Interviewer: The target is an anti-anti-sigma factor from Asanoa: MGTVLVTERDQLGVVVVEVRGDVGATDAADLRAALVRAIRHTDSTQVIVDLRGAGHIEPEGIGAVVAGADVASDSGISMTVREAAPDVAEQLLVAGLPRAQVSPAARV

The starting design is a 76-residue minibinder: MSEEERLSEEELMRRFDEKGRAWLERYMREVAAERGISEEELEEIKRRYGLGRLPFESSSEFERAVEEFLRRRGRR

Here is the predicted structure of the unmutated complex.
């Protein structure tokens, strides 16, 4: 049990997918499914991927997030990553996630 | 297809997989280029190790396959 995915809908109808733990290659399929469901069921123009509890993310997981953002965009939905550790945020940017869709972990 | 709001979960999954595979293919090509592996050699690695055909393929398995291929050619 390497990854726990928690999906919640906030009071504004935004679906938040929280990732807890490391995302290995075998976990990427679960992440993909969670992101697809979030895109399908959000009541907002936004889906949030919260990486506060995430550890290491293998390239398959990075690819799933980038692919998810791309699919969301095709559906008129902005997929925003928040609370990513600096190295994960950099991986996402290098992989092609637009800068506007990555919020750094710390902003006090 | 002119709008996206009517897509089922199954259709979204298909599109996700399509985009994810395209991304993974680009990733593999970038790694190969950095390591001096030709397109023909990359296709051989993918075939030999079953990459690009099975849901269990992973970046770690791909990177190990690349390292093994380079080791056999006498590279480090």
């Amino acid at each position: 049990m390497g990854t726990v995915l928690v999906t919640e809908r906030d009071q504004l109808g935004v679906v938040v997918v929280e990732v807890r733990g490391d995302v290995g290659a075998t976990d990427a399929a679960d992440l993909r499914a969670a992101l697809v469901r979030a895109i399908r069921h959000t009541d907002s123009t936004q889906v949030i991927v919260d990486l506060r509890g995430a550890g290491h993310i293998e390239p398959e997981g990075i690819g799933a997030v980038v692919a998810g953002a791309d699919v969301a965009s095709d559906s008129g939905i902005s997929m925003t990553v928040r609370e990513a550790a600096p190295d994960v945020a950099e991986q996402l940017l290098v992989a092609g996630l637009p800068r506007a869709q990555v919020s750094p972990a710390a902003r006090v | 297809m002119s709008e996206e709001e009517r897509l089922s979960e199954e259709e979204l999954m298909r599109r996700f997989d399509e985009k994810g595979r395209a991304w993974l293919e680009r990733y593999m090509r970038e790694v190969a280029a950095e390591r001096g592996i030709s397109e023909e050699e990359l296709e051989e690695i993918k075939r030999r190790y079953g990459l690009g055909r099975l849901p269990f393929e992973s970046s770690s398995e791909f990177e190990r396959a690349v390292e093994e291929f380079l080791r056999r050619r006498g590279r480090r």

Where do they meet?

Designer: On a mostly helical surface. The binder's first helix sets L12, M13 and F16 against a patch around target V36, with W23 and Y27 against target P59. Binder D17 forms a salt bridge with target R32, and binder K19 with target D70 and D74. All structures and outcomes here are computed predictions, not assay results.

Interviewer: The first trial makes binder substitutions D17K and W23S. D17 pairs with target R32, and W23 covers target P59, G63 and A95. How does binding compare with the start?

Designer: It is predicted to be worse, so the start remains our baseline, the best design so far. No reliable pose emerges. Lysine may repel R32 and serine offers little packing surface, but their effects can't be separated.

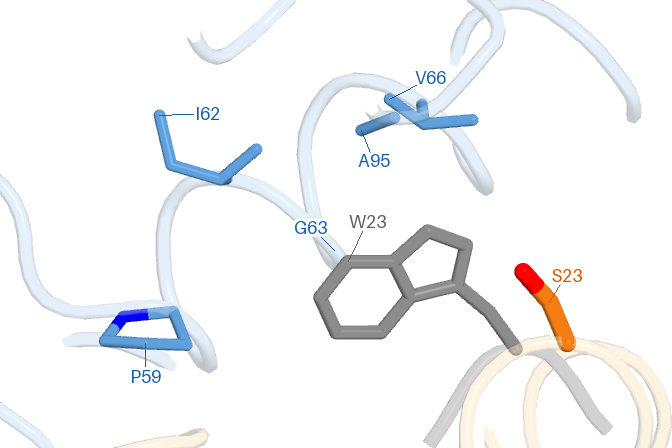
W23S, overlaid on the earlier pose, with the old side chain gray, the new one orange, and target P59, G63, A95 and neighbours blue. Each close-up shows one of several predicted models, with close polar atoms joined by dashes; some don't hold up in repeat predictions, and the text doesn't count them.

Interviewer: Next are S8W, E9Y and S58R. E9 lies against target R40 and hydrogen-bonds to target H41, while both serines only graze the target. Would dropping this variant mean missing a better binder?

Designer: No, predicted binding declines. The binder's placement is uncertain, so losing the H41 bond is only one possible cause.

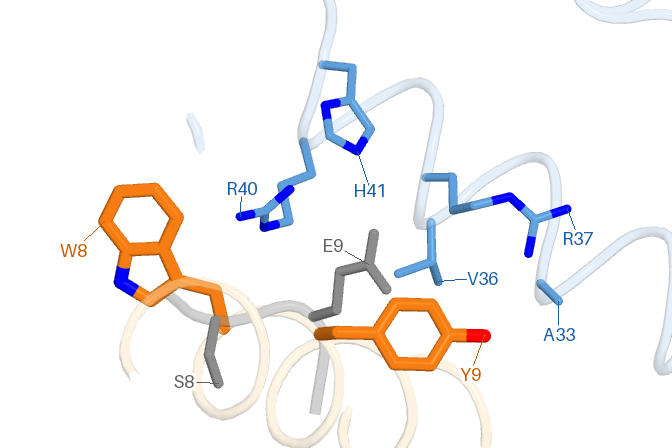
E9Y and S8W, with target R37, R40 and H41.

Interviewer: F16 sits among target R32, L35, V36, A64, A67, G68 and V71. Tell me whether F16Y leaves binding better or worse.

Designer: Better, by prediction, and it joins the baseline. The ring keeps all those neighbours except L35 and gains a hydrogen bond to the backbone of target A64. That probably explains the gain, since the added hydroxyl finds a polar partner within a largely nonpolar patch.

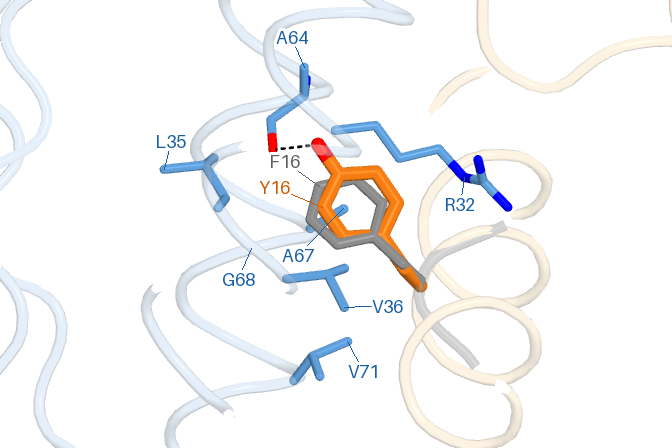
F16Y, with target V36, A64, A67 and V71.

Interviewer: G20 brushes target A67, while binder S60 and R73 have no lasting contacts. Will the target be bound less tightly after G20A, S60K and R73H?

Designer: No, more tightly in the prediction, and all three carry forward. K60, on the third helix, forms a salt bridge with target E58. A20 still only brushes A67, and H73 makes no steady contact. The charge pair is a plausible cause, though this trial doesn't isolate it.

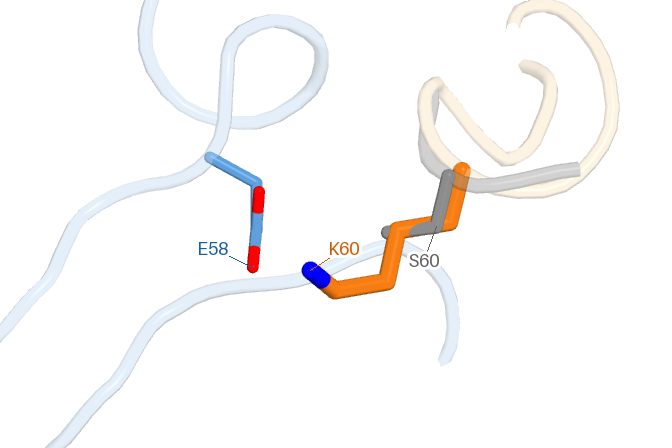
S60K, with target E58.

Interviewer: Now R6E, W23Y and S59H. R6 hydrogen-bonds to the target backbone at R40 and T42, W23 covers target P59 and G63, and S59 touches target P59 and bonds to E60. How does this compare?

Designer: Predicted binding is far worse. Binder E6 loses contact, Y23 trades target P59 for A95, and H59 keeps the E60 bonds. Binder E9 also loses its bond to target H41. The lost hydrogen bonds and altered ring packing may both contribute.

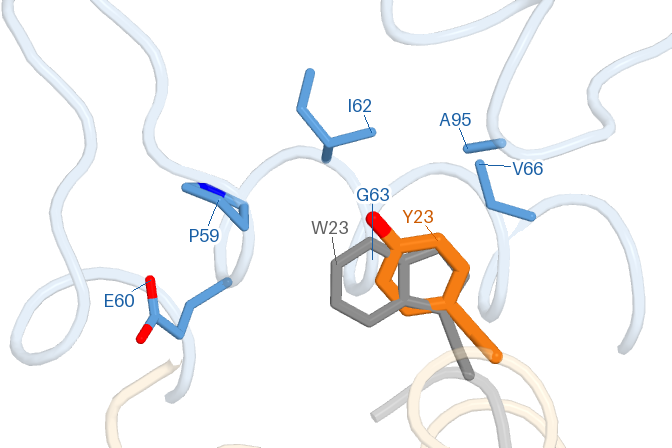
W23Y, with target P59, G63 and A95.

Interviewer: E18, on the first helix, has no steady target partner. Would I miss a better binder by skipping E18R?

Designer: No, modelled binding is about the same, so E18 stays. Arginine finds no partner either, which may be why the charge reversal is tolerated.

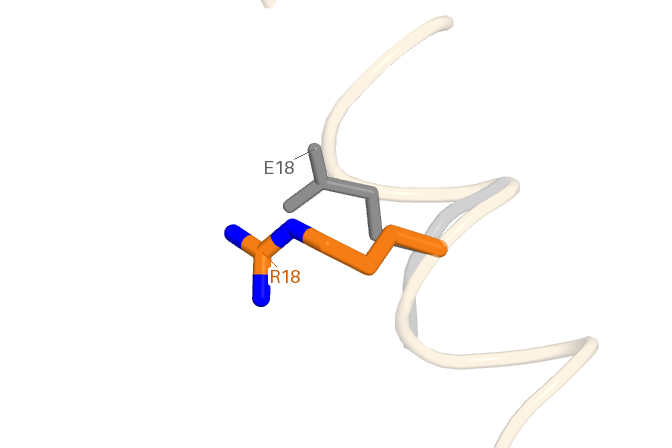
E18R, with no target residue close enough to draw.

Interviewer: A22, on that helix, also lacks a stable contact. Is A22R better or worse?

Designer: Neither, as predicted binding looks about equal. Even the longer side chain doesn't engage the target, and the baseline stands.

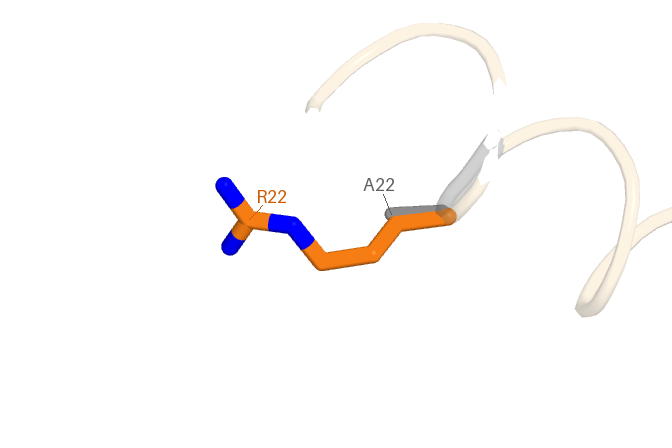
A22R, with no target residue in drawing range.

Interviewer: E39, on the binder's second helix, has no lasting target contact. Does E39D loosen binding?

Designer: No, it is expected to be about as tight. Aspartate keeps the charge and likewise stays off the interface, so presumably little changes. It isn't adopted.

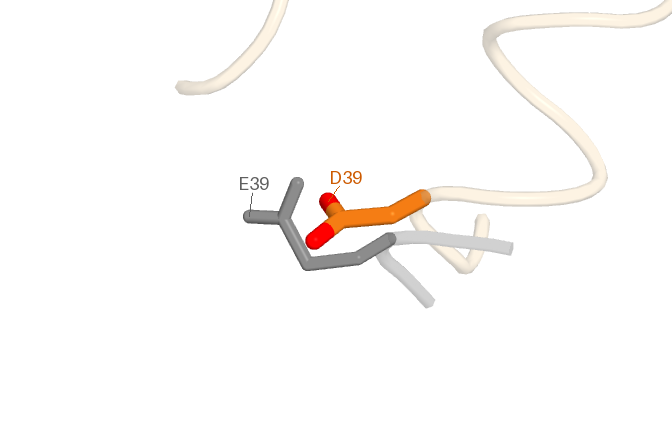
E39D, with no target residue near enough to show.

Interviewer: Next come W23T, F56V and S59R. W23 and S59 both meet target P59, and F56 rests on target A28 and R32. How does the binder fare against the baseline?

Designer: Far worse in the prediction, with no dependable pose. Shrinking two aromatic residues could remove packing, and arginine may not fit where serine does, but no single substitution can be blamed.

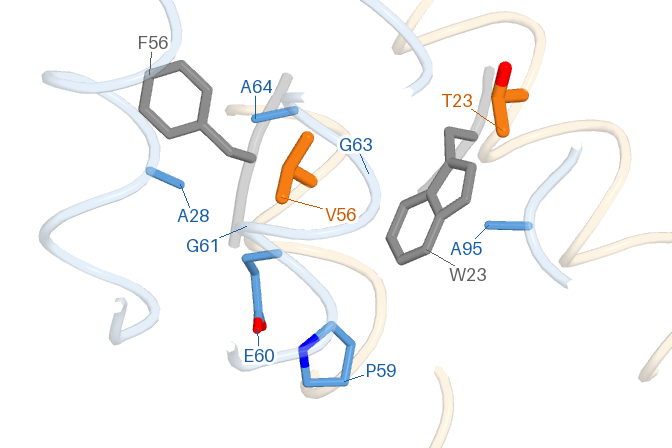
F56V and W23T, with target A28, P59 and G63.

Interviewer: M13 lies across target R32, A33 and V36. If I leave out M13G, do I lose an improvement?

Designer: No, computed binding is comparable, and M13 stays. Glycine gives up the packing but makes a backbone hydrogen bond to R32, while binder E9 gains contact with target R37. These may compensate.

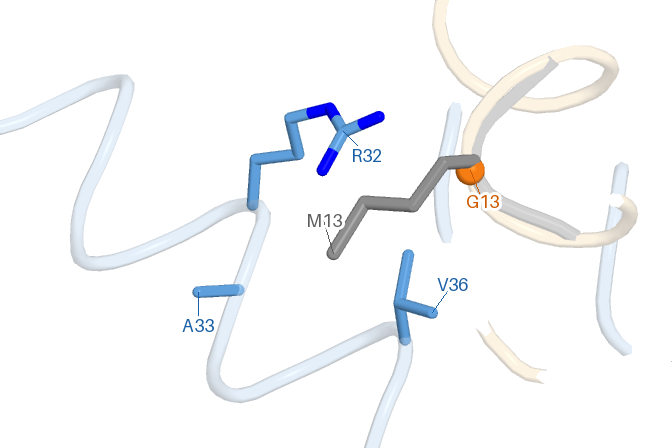
M13G, with target R32, A33 and V36.

Interviewer: S58, in a binder loop, only skims target A25 and E60. Tell me whether S58K helps or hurts.

Designer: It hurts predicted binding greatly. Lysine just grazes E60, so the contacts don't explain the loss. Perhaps serine helps shape the turn into the third helix.

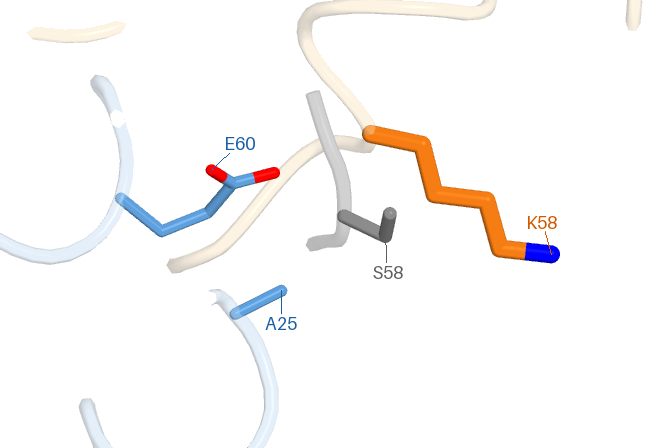
S58K, with target A25 and E60.

Interviewer: R6 and L7 both hydrogen-bond to target R40, and W23 covers target P59 and G63. Will the target be held less tightly after R6W, L7D and W23L?

Designer: Yes, far less tightly, by prediction. There is no trustworthy pose to read, though disturbing the loop's bonds or removing the large ring could each matter.

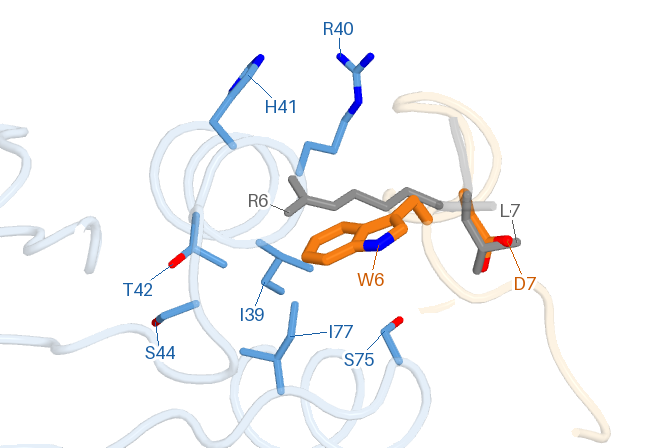
R6W and L7D, with target I39, R40, H41 and T42.

Interviewer: Y16 bonds to target A64, D17 pairs with target R32, and A20 brushes target A67. Following Y16F, D17N and A20G, how does binding compare?

Designer: It is predicted to be far worse. F16 still packs but lacks the backbone bond, and N17 makes a hydrogen bond to R32 in place of the salt bridge. Weakening two neighbouring polar anchors is a likely reason, consistent with the earlier gain from tyrosine.

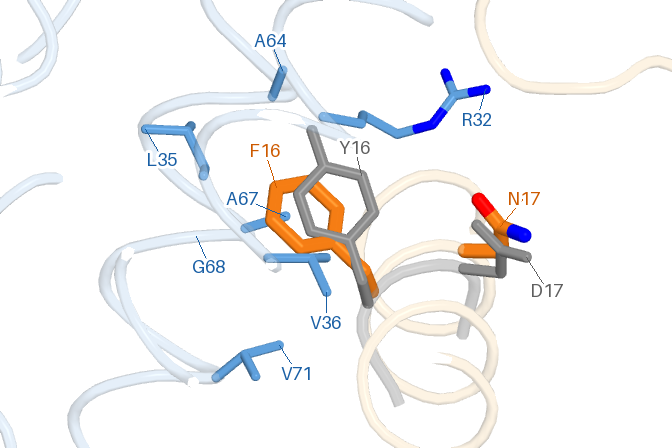
Y16F and D17N, with target R32, V36 and A64.

Interviewer: F56 touches target A28 and R32, and S59 bonds to target E60. Would discarding the F56M and S59K pair cost me a better binder?

Designer: No, predicted binding falls sharply, and the pose is unresolved. Flexible methionine may replace the ring poorly, or lysine may disrupt serine's close bonding despite the acid nearby.

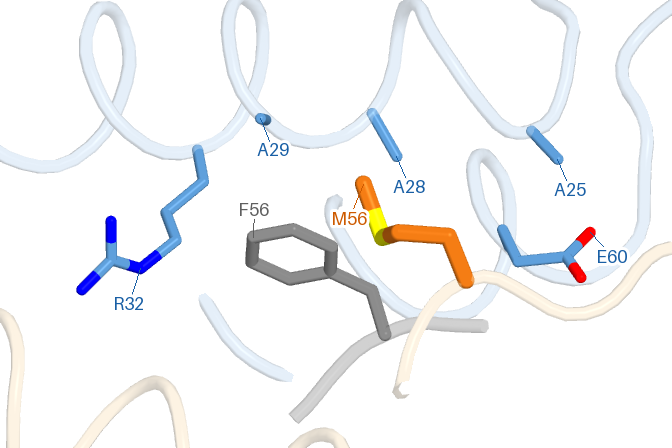
F56M, with target A28, R32 and E60.

Interviewer: A20 makes only glancing contact with target A67. Is A20G alone better or worse?

Designer: Neither, the prediction is about level, and A20 stays. Glycine makes the same light contact. This suggests that the large loss with Y16F and D17N comes mainly from that pair, and it strengthens the case for K60 in the earlier gain.

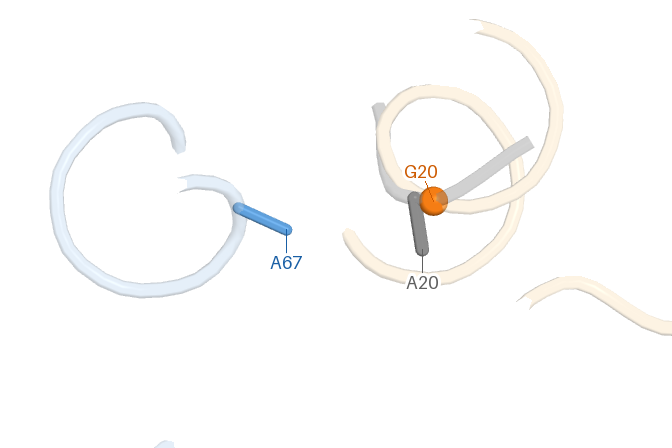
A20G, with target A67.

Interviewer: Neither L24, on the binder's first helix, nor L51, in a loop, steadily touches the target. Will L24W and L51F weaken binding?

Designer: No, it is predicted to tighten, and both are kept. Neither new ring makes steady target contact, though binder K60 now also packs against target E58. The larger side chains might brace the binder's fold, but the contacts don't establish that or say which matters.

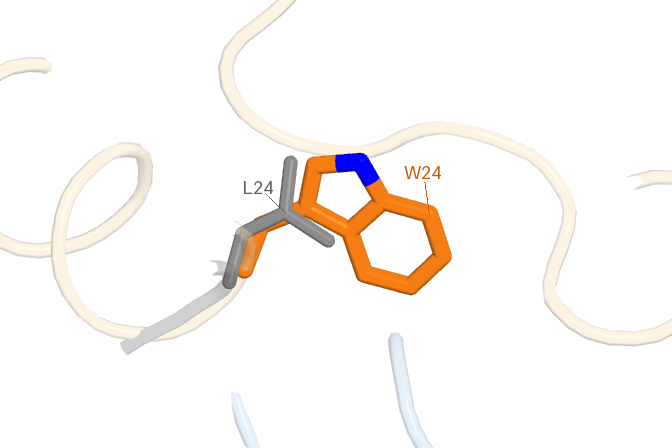
L24W, with no target residue close enough to draw.

Interviewer: Which design is best overall?

Designer: The one carrying F16Y, G20A, L24W, L51F, S60K and R73H. It is predicted to bind far better than the start, with a confidently modelled interface: MSEEERLSEEELMRRYDEKARAWWERYMREVAAERGISEEELEEIKRRYGFGRLPFESSKEFERAVEEFLRRHGRR

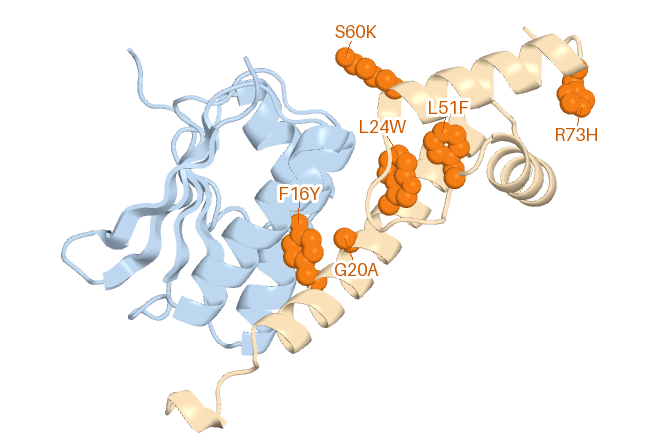
The final complex, with the target pale blue, the binder pale orange and side chains that differ from the start as orange spheres.

Interviewer: What does this target want from a binder?

Designer: The predictions favor tyrosine at binder position 16, packing into the nonpolar patch and bonding to the backbone of target A64. They also favor complementary charges: binder D17 for target R32, and binder K60 for target E58. Binder L12, K19 and Y27 supply further contacts, though no trial varies them.

They favor keeping the binder's aromatic W23 and F56, its small S59, and its R6, L7 and E9 near target R40, although that evidence comes from combined substitutions. Larger aromatics at binder positions 24 and 51 help as a pair, while 13, 18, 20, 22 and 39 tolerate the single changes tried. They argue against lysine at binder position 58, and against giving up the Y16 hydroxyl and D17 charge together.